# A minibinder for a Streptomycetaceae copper chaperone

The target is a copper chaperone from Streptomycetaceae, or possibly one domain of it.

Target sequence: MDEIRYTVQGGDRAGGAGGIRRSLARVDGVHEVTVDPGARTVTVRGSDVEGQQIRAALAEAGYAVVDAAPC

Starting binder: QSALLREAERAINNAKSIEDIQDAEAAILIALNRYREKNGSKKKYKKAKKIVIKLAKTLDKAIKKGKSIKELRKILKKYLRKIDKILSSN

Here is the predicted structure of the unmutated complex.
Amino acid sequence: MDEIRYTVQGGDRAGGAGGIRRSLARVDGVHEVTVDPGARTVTVRGSDVEGQQIRAALAEAGYAVVDAAPC
Amino acid sequence: QSALLREAERAINNAKSIEDIQDAEAAILIALNRYREKNGSKKKYKKAKKIVIKLAKTLDKAIKKGKSIKELRKILKKYLRKIDKILSSN
Repeated sequence: MDEIRYTVQGGDRAGGAGGIRRSLARVDGVHEVTVDPGARTVTVRGSDVEGQQIRAALAEAGYAVVDAAPC
Repeated sequence: QSALLREAERAINNAKSIEDIQDAEAAILIALNRYREKNGSKKKYKKAKKIVIKLAKTLDKAIKKGKSIKELRKILKKYLRKIDKILSSN
């Protein structure tokens, strides 16, 4: 079980935190998504989650990843 | 009706906003991911995931048409029952 914090920017055209949670939940292996709008971070906990799939889902939601770090 | 879907059912029943509806859909997807990780059937997982894709499209259309939260909860419950049937089948 891994936990990765993604720092993001953008989002002017995307839905709110619920839209992010829905989009990331579609990625295989995702177990929990925590959105912190103030810190501009999205934390993903899961098993065997492919980082490029997270980046693609965030991009579809209107967010670019500027950092990714294990928690 | 499986224990895995209990959180999703709770989220549906308590939904009061579009964000809550989005979170209920997410809860179903997360339950499927947990089902698969706990050695759940890959075949059942893939079948159920196709149903959730249909749910997502149906919800998006209903939201665009201005359907009420009550109607959106009914859609979610209908699809949750389909998914429960798939995961509970022999």

Every structure and outcome here reflects a computed prediction of the interface, not a laboratory measurement.

## Glu19 to Asp and Lys65 to Glu

The first mutant has aspartate in place of the binder's Glu19, in helix 2, and glutamate in place of Lys65, in helix 3. The modelled interaction gets stronger.

Glu19 forms a salt bridge with target Arg21 and a hydrogen bond to the backbone of target Gly18. The shorter aspartate gives up the salt bridge, but rests against the target's Gly16 and bonds to the backbone of its Gly18 and Gly19. Glycines leave the main chain exposed, which may suit a compact carboxylate. Position 65 has no lasting contact with either residue in it, although its charge reversal cannot be ruled out as a contributor. Both edits are kept, and this mutant becomes the parent, the best design so far.

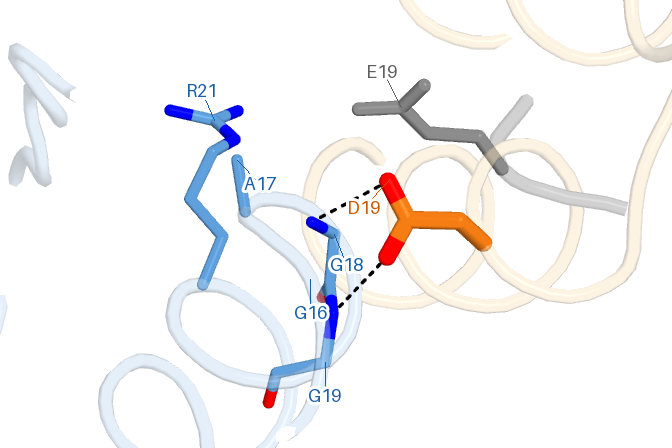
Aspartate in place of Glu19 beside target Gly16, Gly18, Gly19 and Arg21, with the old side chain gray, the new one orange and the target's residues blue. Here and below, any dashes link polar atoms that lie close in one sampled model; the description keeps to bonds found in a majority of the models.

## Glu37 to Asp

With aspartate in place of Glu37, in a binder loop, the mutant ranks higher than the parent.

Either acid lies against target His31 and hydrogen bonds to it, but only glutamate forms a salt bridge with target Arg45. Elsewhere, binder Ile30 gains contact with His31, and binder Asp19 bonds to the backbone of target Gly16. The shorter side chain may let the binder settle more comfortably, though its own contacts do not explain the gain. The edit is carried forward.

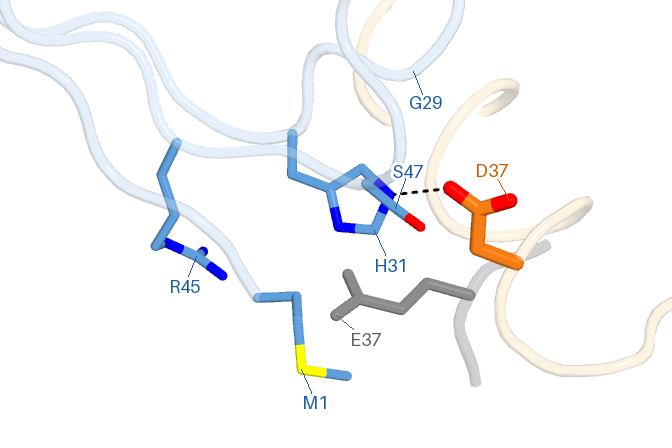
Aspartate in place of Glu37, with target His31, Arg45 and Ser47.

## Arg36 to Lys and Tyr45 to Arg

Lysine in place of the binder's loop residue Arg36, with arginine in place of Tyr45 in helix 3, is expected to enhance affinity.

Arg36 only grazes target Asp28, Gly29 and Ser47, and Tyr45 has no consistent contact in the parent. Neither replacement engages the target. The backbone of binder Asn33 gains a hydrogen bond to target His31, while the Ile30 contact and Asp37 hydrogen bond to that histidine disappear, as does the bond from Asp19 to target Gly16. These shifts offer no clear explanation. Both edits pass into the new parent.

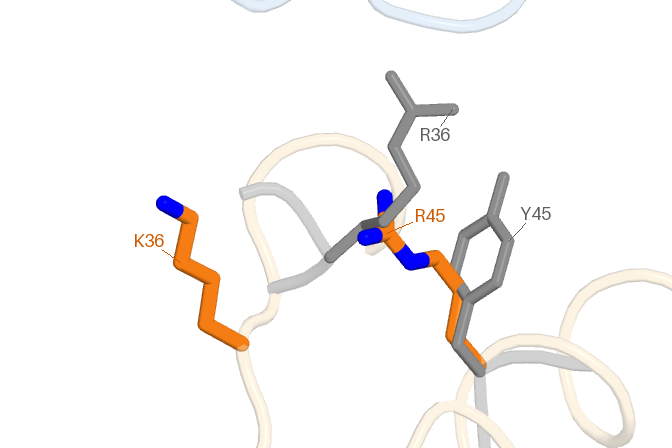
Lysine in place of Arg36 and arginine in place of Tyr45, with the old binder laid onto the new pose and no target residue near enough to draw.

## Ala56 to Ile

Isoleucine in place of Ala56, in the binder's helix 3, leaves the ranking essentially unchanged.

Alanine just brushes target Arg26, whereas isoleucine is large enough to pack against it. However, binder Asp23 loses touch with target Gly18, and binder Arg34 loses its hydrogen bond to the backbone of target His31. The gain and losses may cancel. The parent stays.

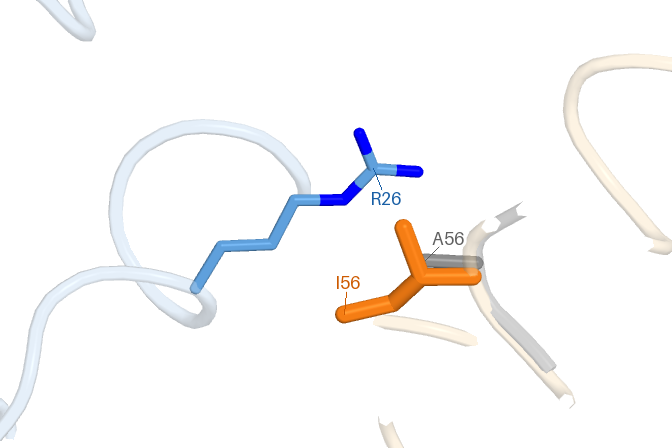
Isoleucine in place of Ala56, next to target Arg26.

## Leu29 to Val and Ala56 to Ile

This mutant combines valine in place of Leu29, in helix 2, with isoleucine in place of Ala56. It ranks lower than the parent.

Leu29 lies against target Ala25 and Arg26, but valine reaches only Ala25. Ile56 again meets Arg26, and the backbone bond from binder Asn33 to target His31 is lost. Since Ile56 alone makes little difference, suspicion falls on the valine. Neither edit is kept.

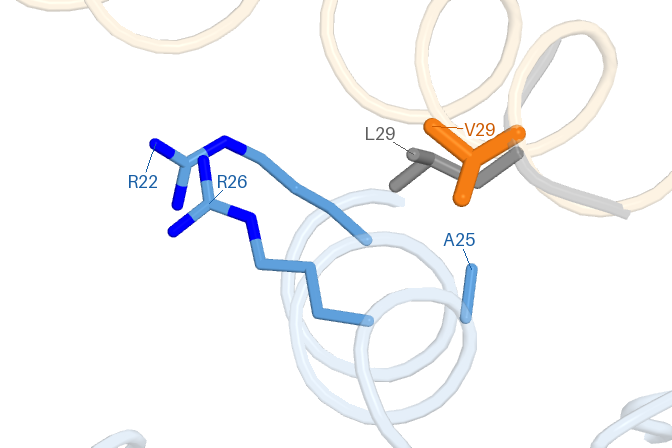
Valine in place of Leu29, with target Arg22, Ala25 and Arg26.

## Lys49 to Ala and Ala56 to Val

The modelled interaction gets weaker with alanine in place of Lys49 and valine in place of Ala56, both in the binder's helix 3.

Alanine cannot replace the salt bridge from Lys49 to target Asp28, although binder Lys36 now pairs with that aspartate. Val56 packs against target Arg26 much as isoleucine does. The missing Lys49 bridge is a plausible cause, but the edits are not tested separately. Both are dropped.

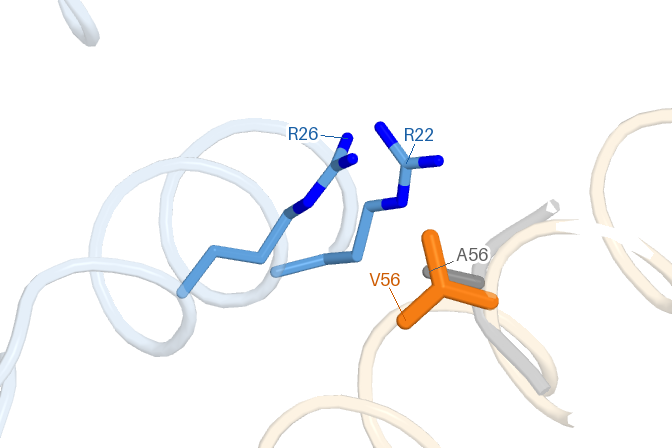
Valine in place of Ala56, with target Arg22 and Arg26.

## Asp23 to Pro and Ala26 to Gln

Proline in place of Asp23 and glutamine in place of Ala26, both in the binder's helix 2, are expected to reduce affinity sharply.

In the parent, Asp23 touches target Gly18 and pairs with target Arg21, while the binder's Ala26 sits against the target's Arg21 and Arg22. The mutant has no reliable bound arrangement from which to read new contacts. Proline removes a charge and tends to disrupt helices, and glutamine may be too large for the alanine's space. Either could be responsible, and the parent is retained.

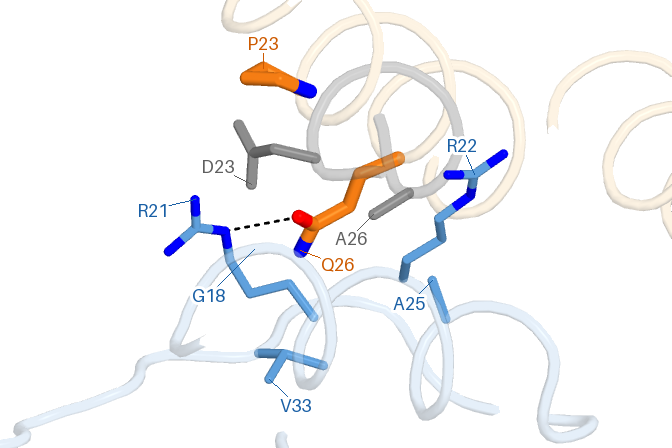
Proline in place of Asp23 and glutamine in place of Ala26, with target Gly18, Arg21, Arg22 and Ala25.

## Ile30 to Glu and Asp60 to Leu

A mutant with glutamate in place of Ile30, in helix 2, and leucine in place of Asp60, in helix 3, ranks lower.

Glu30 exchanges isoleucine's nonpolar contact with target Ala25 for a salt bridge with target Arg21, contact with target His31 and Glu32, and a bond to the backbone of target Val33. Leu60 makes no sustained contact, so the bridges from Asp60 to target Arg22 and Arg26 vanish. Binder Glu25 also releases Arg26. The new polar contacts apparently fail to repay these losses, and neither edit is adopted.

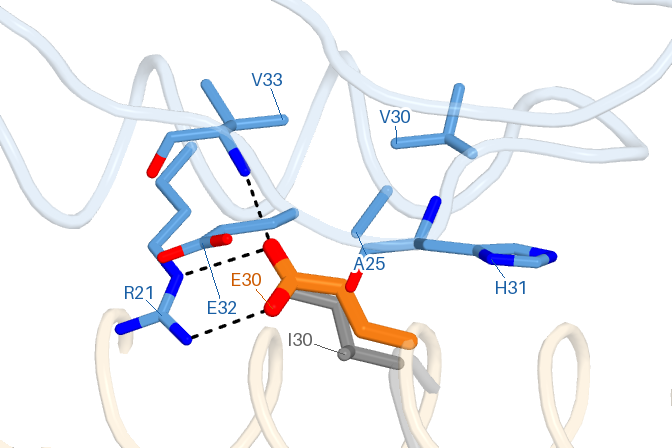
Glutamate in place of Ile30, with target Arg21, Ala25, His31, Glu32 and Val33.

## Leu29 to Val

Valine in place of Leu29, now on its own, makes the modelled interaction weaker.

Once again valine touches target Ala25 but falls short of target Arg26. That arginine also loses its salt bridges to binder Glu25 and Asp60. Leucine may help position it for those partners, and valine's branching next to the backbone is also less favorable in a helix. The parent keeps leucine.

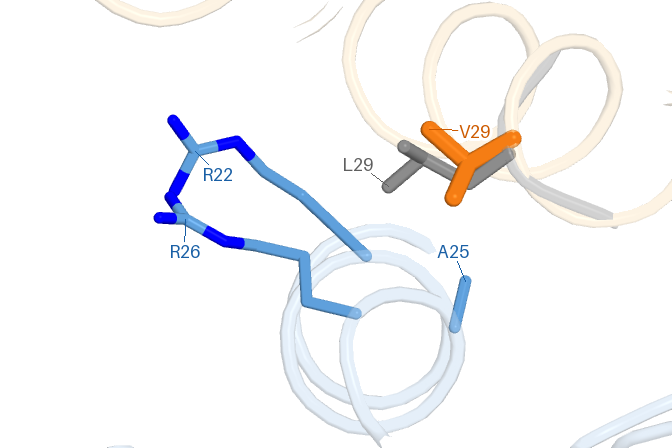
Valine in place of Leu29 as a lone edit, beside target Arg22, Ala25 and Arg26.

## Asp23 to Glu and Leu29 to Ala

With glutamate in place of the binder's Asp23 and alanine in place of Leu29, the mutant ranks about level with the parent.

Glu23 preserves the contact with target Gly18 and the salt bridge to target Arg21, and adds packing against that arginine. Ala29, like valine, touches only target Ala25, so losing contact with target Arg26 need not lower the ranking. Glu23 may compensate, or alanine may suit the helix better than valine does. The parent is unchanged.

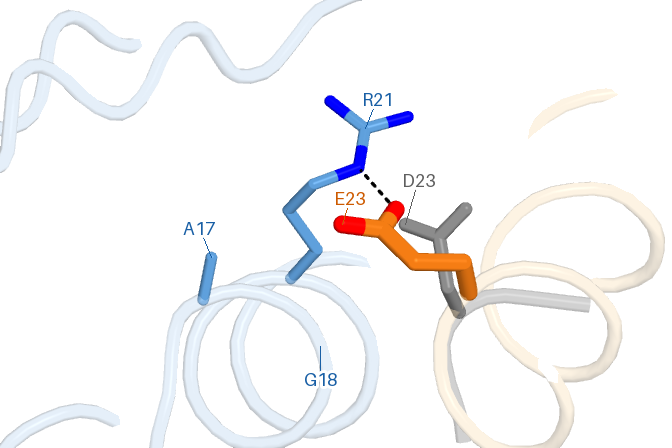
Glutamate in place of Asp23, with target Ala17, Gly18 and Arg21.

## Glu25 to Asp

Aspartate in place of Glu25, in the binder's helix 2, has little effect on predicted affinity.

Glutamate lies along target Arg22 and forms a salt bridge with target Arg26. Aspartate keeps the packing and moves its bridge to Arg22. The neighboring arginines seem able to accommodate an acid of either length. Glu25 remains in the parent.

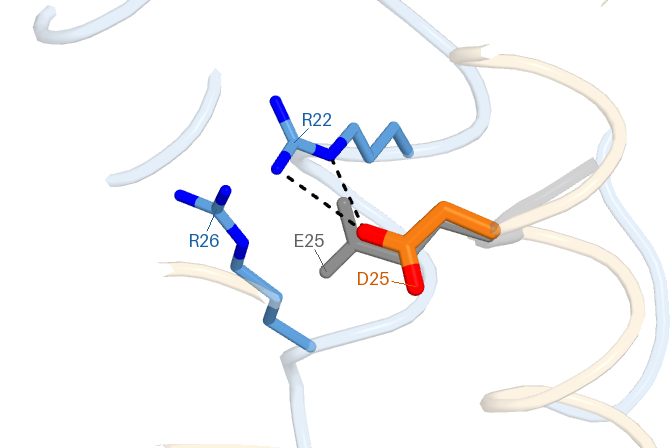
Aspartate in place of Glu25, with target Arg22 and Arg26.

## Asp19 to Leu and Asp60 to Tyr

The binder ranks far lower with leucine in place of Asp19 and tyrosine in place of Asp60.

No dependable pose emerges for this mutant. Leucine's side chain cannot reproduce the hydrogen bonds from Asp19 to the target's glycine backbone, and tyrosine lacks the charge that pairs Asp60 with target Arg22 and Arg26. Removing polar anchors from both helices probably accounts for the fall, in unknown shares. Both edits are discarded.

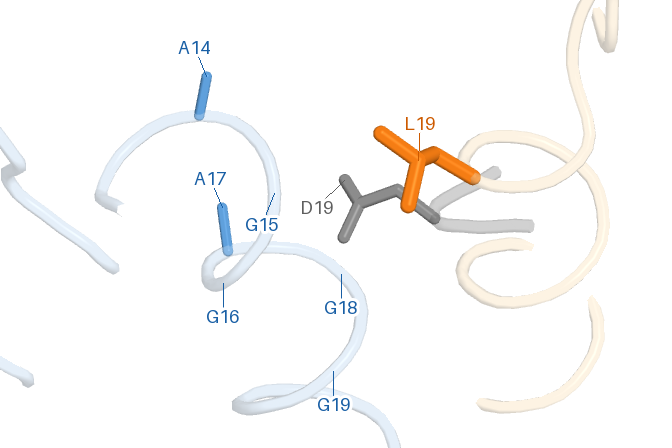
Leucine in place of Asp19, beside the target stretch from Ala14 to Gly19.

## Gln22 to Met and Asp60 to Phe

Methionine in place of Gln22, in the binder's helix 2, together with phenylalanine in place of Asp60, is expected to reduce affinity.

Glutamine contacts the target's Gly19 and Arg22, while methionine keeps only Arg22. Phe60 finds no regular partner, forfeiting the aspartate's salt bridges. Binder Asp23 picks up a bridge to target Arg22, but Asp19 loses its hold on the target's glycines. The result fits a preference for an acid at position 60, though methionine may contribute. The parent stands.

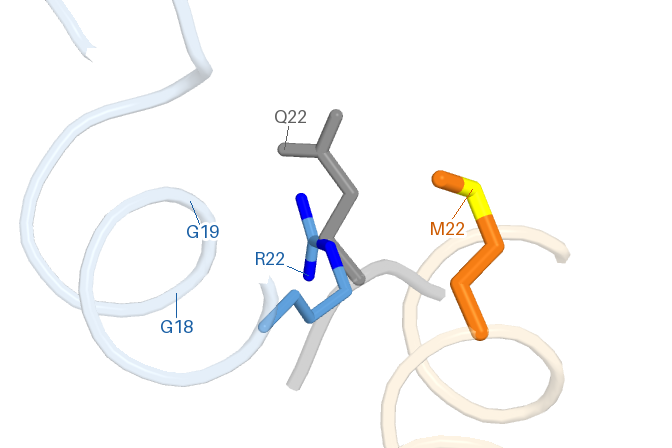
Methionine in place of Gln22, with target Gly18, Gly19 and Arg22.

## Glu25 to Leu

When leucine stands in place of the binder's Glu25, the modelled interaction gets much weaker.

Leucine maintains neither the packing on target Arg22 nor the salt bridge to target Arg26, and binder Asp19 detaches from the target's glycines. Because aspartate is tolerated here, negative charge appears to matter more than side-chain length. The edit is not kept.

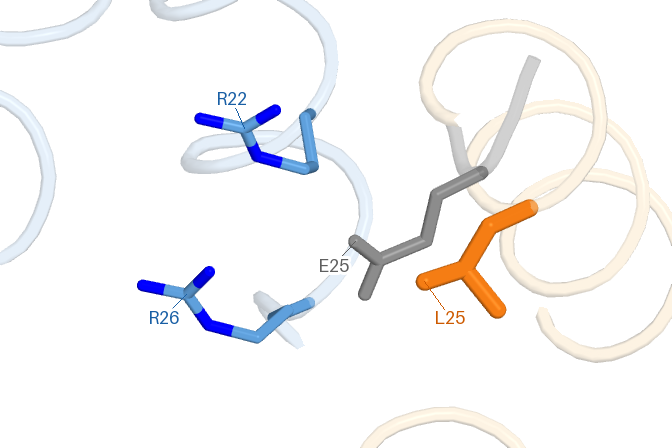
Leucine in place of Glu25, with target Arg22 and Arg26.

## Ile30 to Ala

Alanine in place of the binder's Ile30 sends the mutant far lower in the ranking.

Isoleucine packs against target Ala25, and with alanine the complex cannot be placed with confidence. The parent's modest contact hardly foretells so large an effect. A bulky nonpolar side chain may be needed to fill the space beside the small target residue, or to support the binder's own fold. Isoleucine stays.

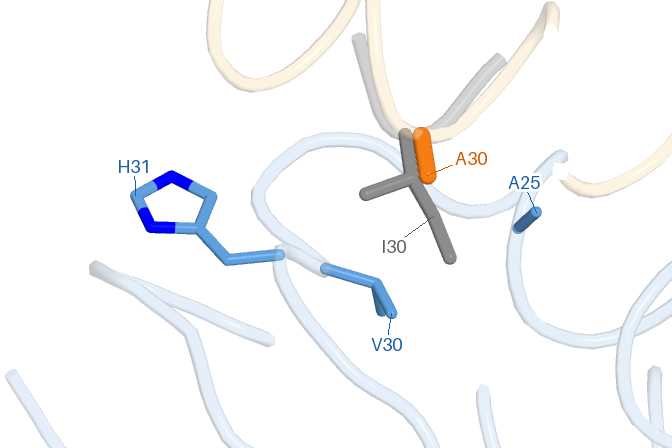
Alanine in place of Ile30, with target Ala25, Val30 and His31.

## Gln22 to Arg and Ile30 to Thr

Arginine in place of the binder's Gln22 and threonine in place of Ile30 give a mutant that ranks lower.

The new arginine keeps glutamine's contacts and adds target Gly18, but brings positive charge close to the target's own Arg22. Thr30 touches target Ala25 and His31, though it is smaller and more polar than isoleucine. Binder Glu25 and Asp60 lose their bridges to target Arg26. Charge repulsion and poorer nonpolar packing could each contribute, and neither edit is retained.

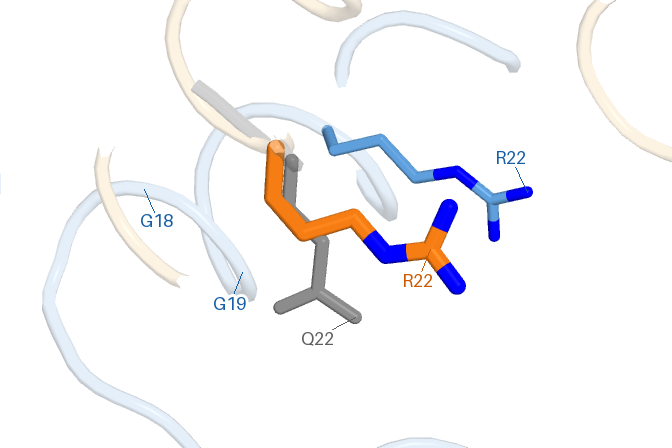
Arginine in place of Gln22, with target Gly18, Gly19 and Arg22.

## The final design and what the target wants

The best design overall is the parent established by the third mutant. It carries Asp19, Lys36, Asp37, Arg45 and Glu65, ranks far higher than the starting binder, and has a confidently predicted interface.

Final binder: QSALLREAERAINNAKSIDDIQDAEAAILIALNRYKDKNGSKKKRKKAKKIVIKLAKTLDKAIKEGKSIKELRKILKKYLRKIDKILSSN

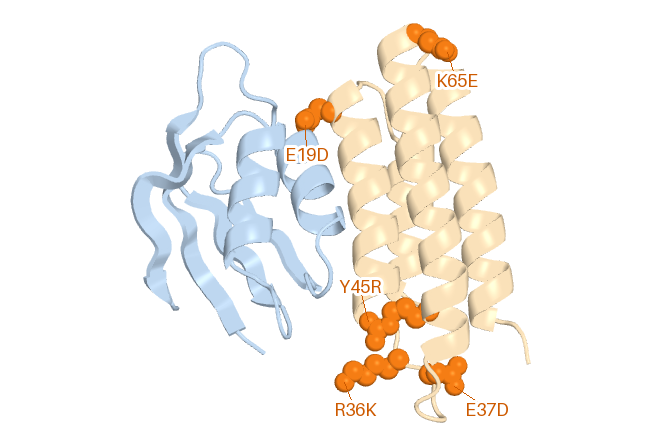
The whole final complex, with the target pale blue, the binder pale orange and the side chains that differ from the start as orange spheres.

The predictions favor acids facing the target's helical Arg21, Arg22 and Arg26. Binder positions 23 and 25 appear to accept aspartate or glutamate, with the clearest evidence for charge at 25. Every mutant lacking Asp60 ranks lower, although each carries a second edit. Aspartate at binder position 19 appears well suited to the target's exposed glycine backbone.

Beside these charges, the predictions favor bulky, nonpolar Ile30 against target Ala25, and leucine over valine at binder position 29. The binder's small Ala26 and neutral Gln22 are prudent to keep, as is Lys49 opposite target Asp28. Binder Asn33 and Arg34 supply hydrogen bonds to the target's backbone, but are never varied. Aspartate is preferred to glutamate at binder position 37, for reasons the contacts leave open.

The changes to avoid are hydrophobic replacements for the interface acids and a smaller or polar residue at binder position 30. On evidence from paired edits, proline within helix 2 and positive charge beside target Arg22 also look unfavorable. Extra contact, such as isoleucine makes at binder position 56, does not by itself raise predicted affinity.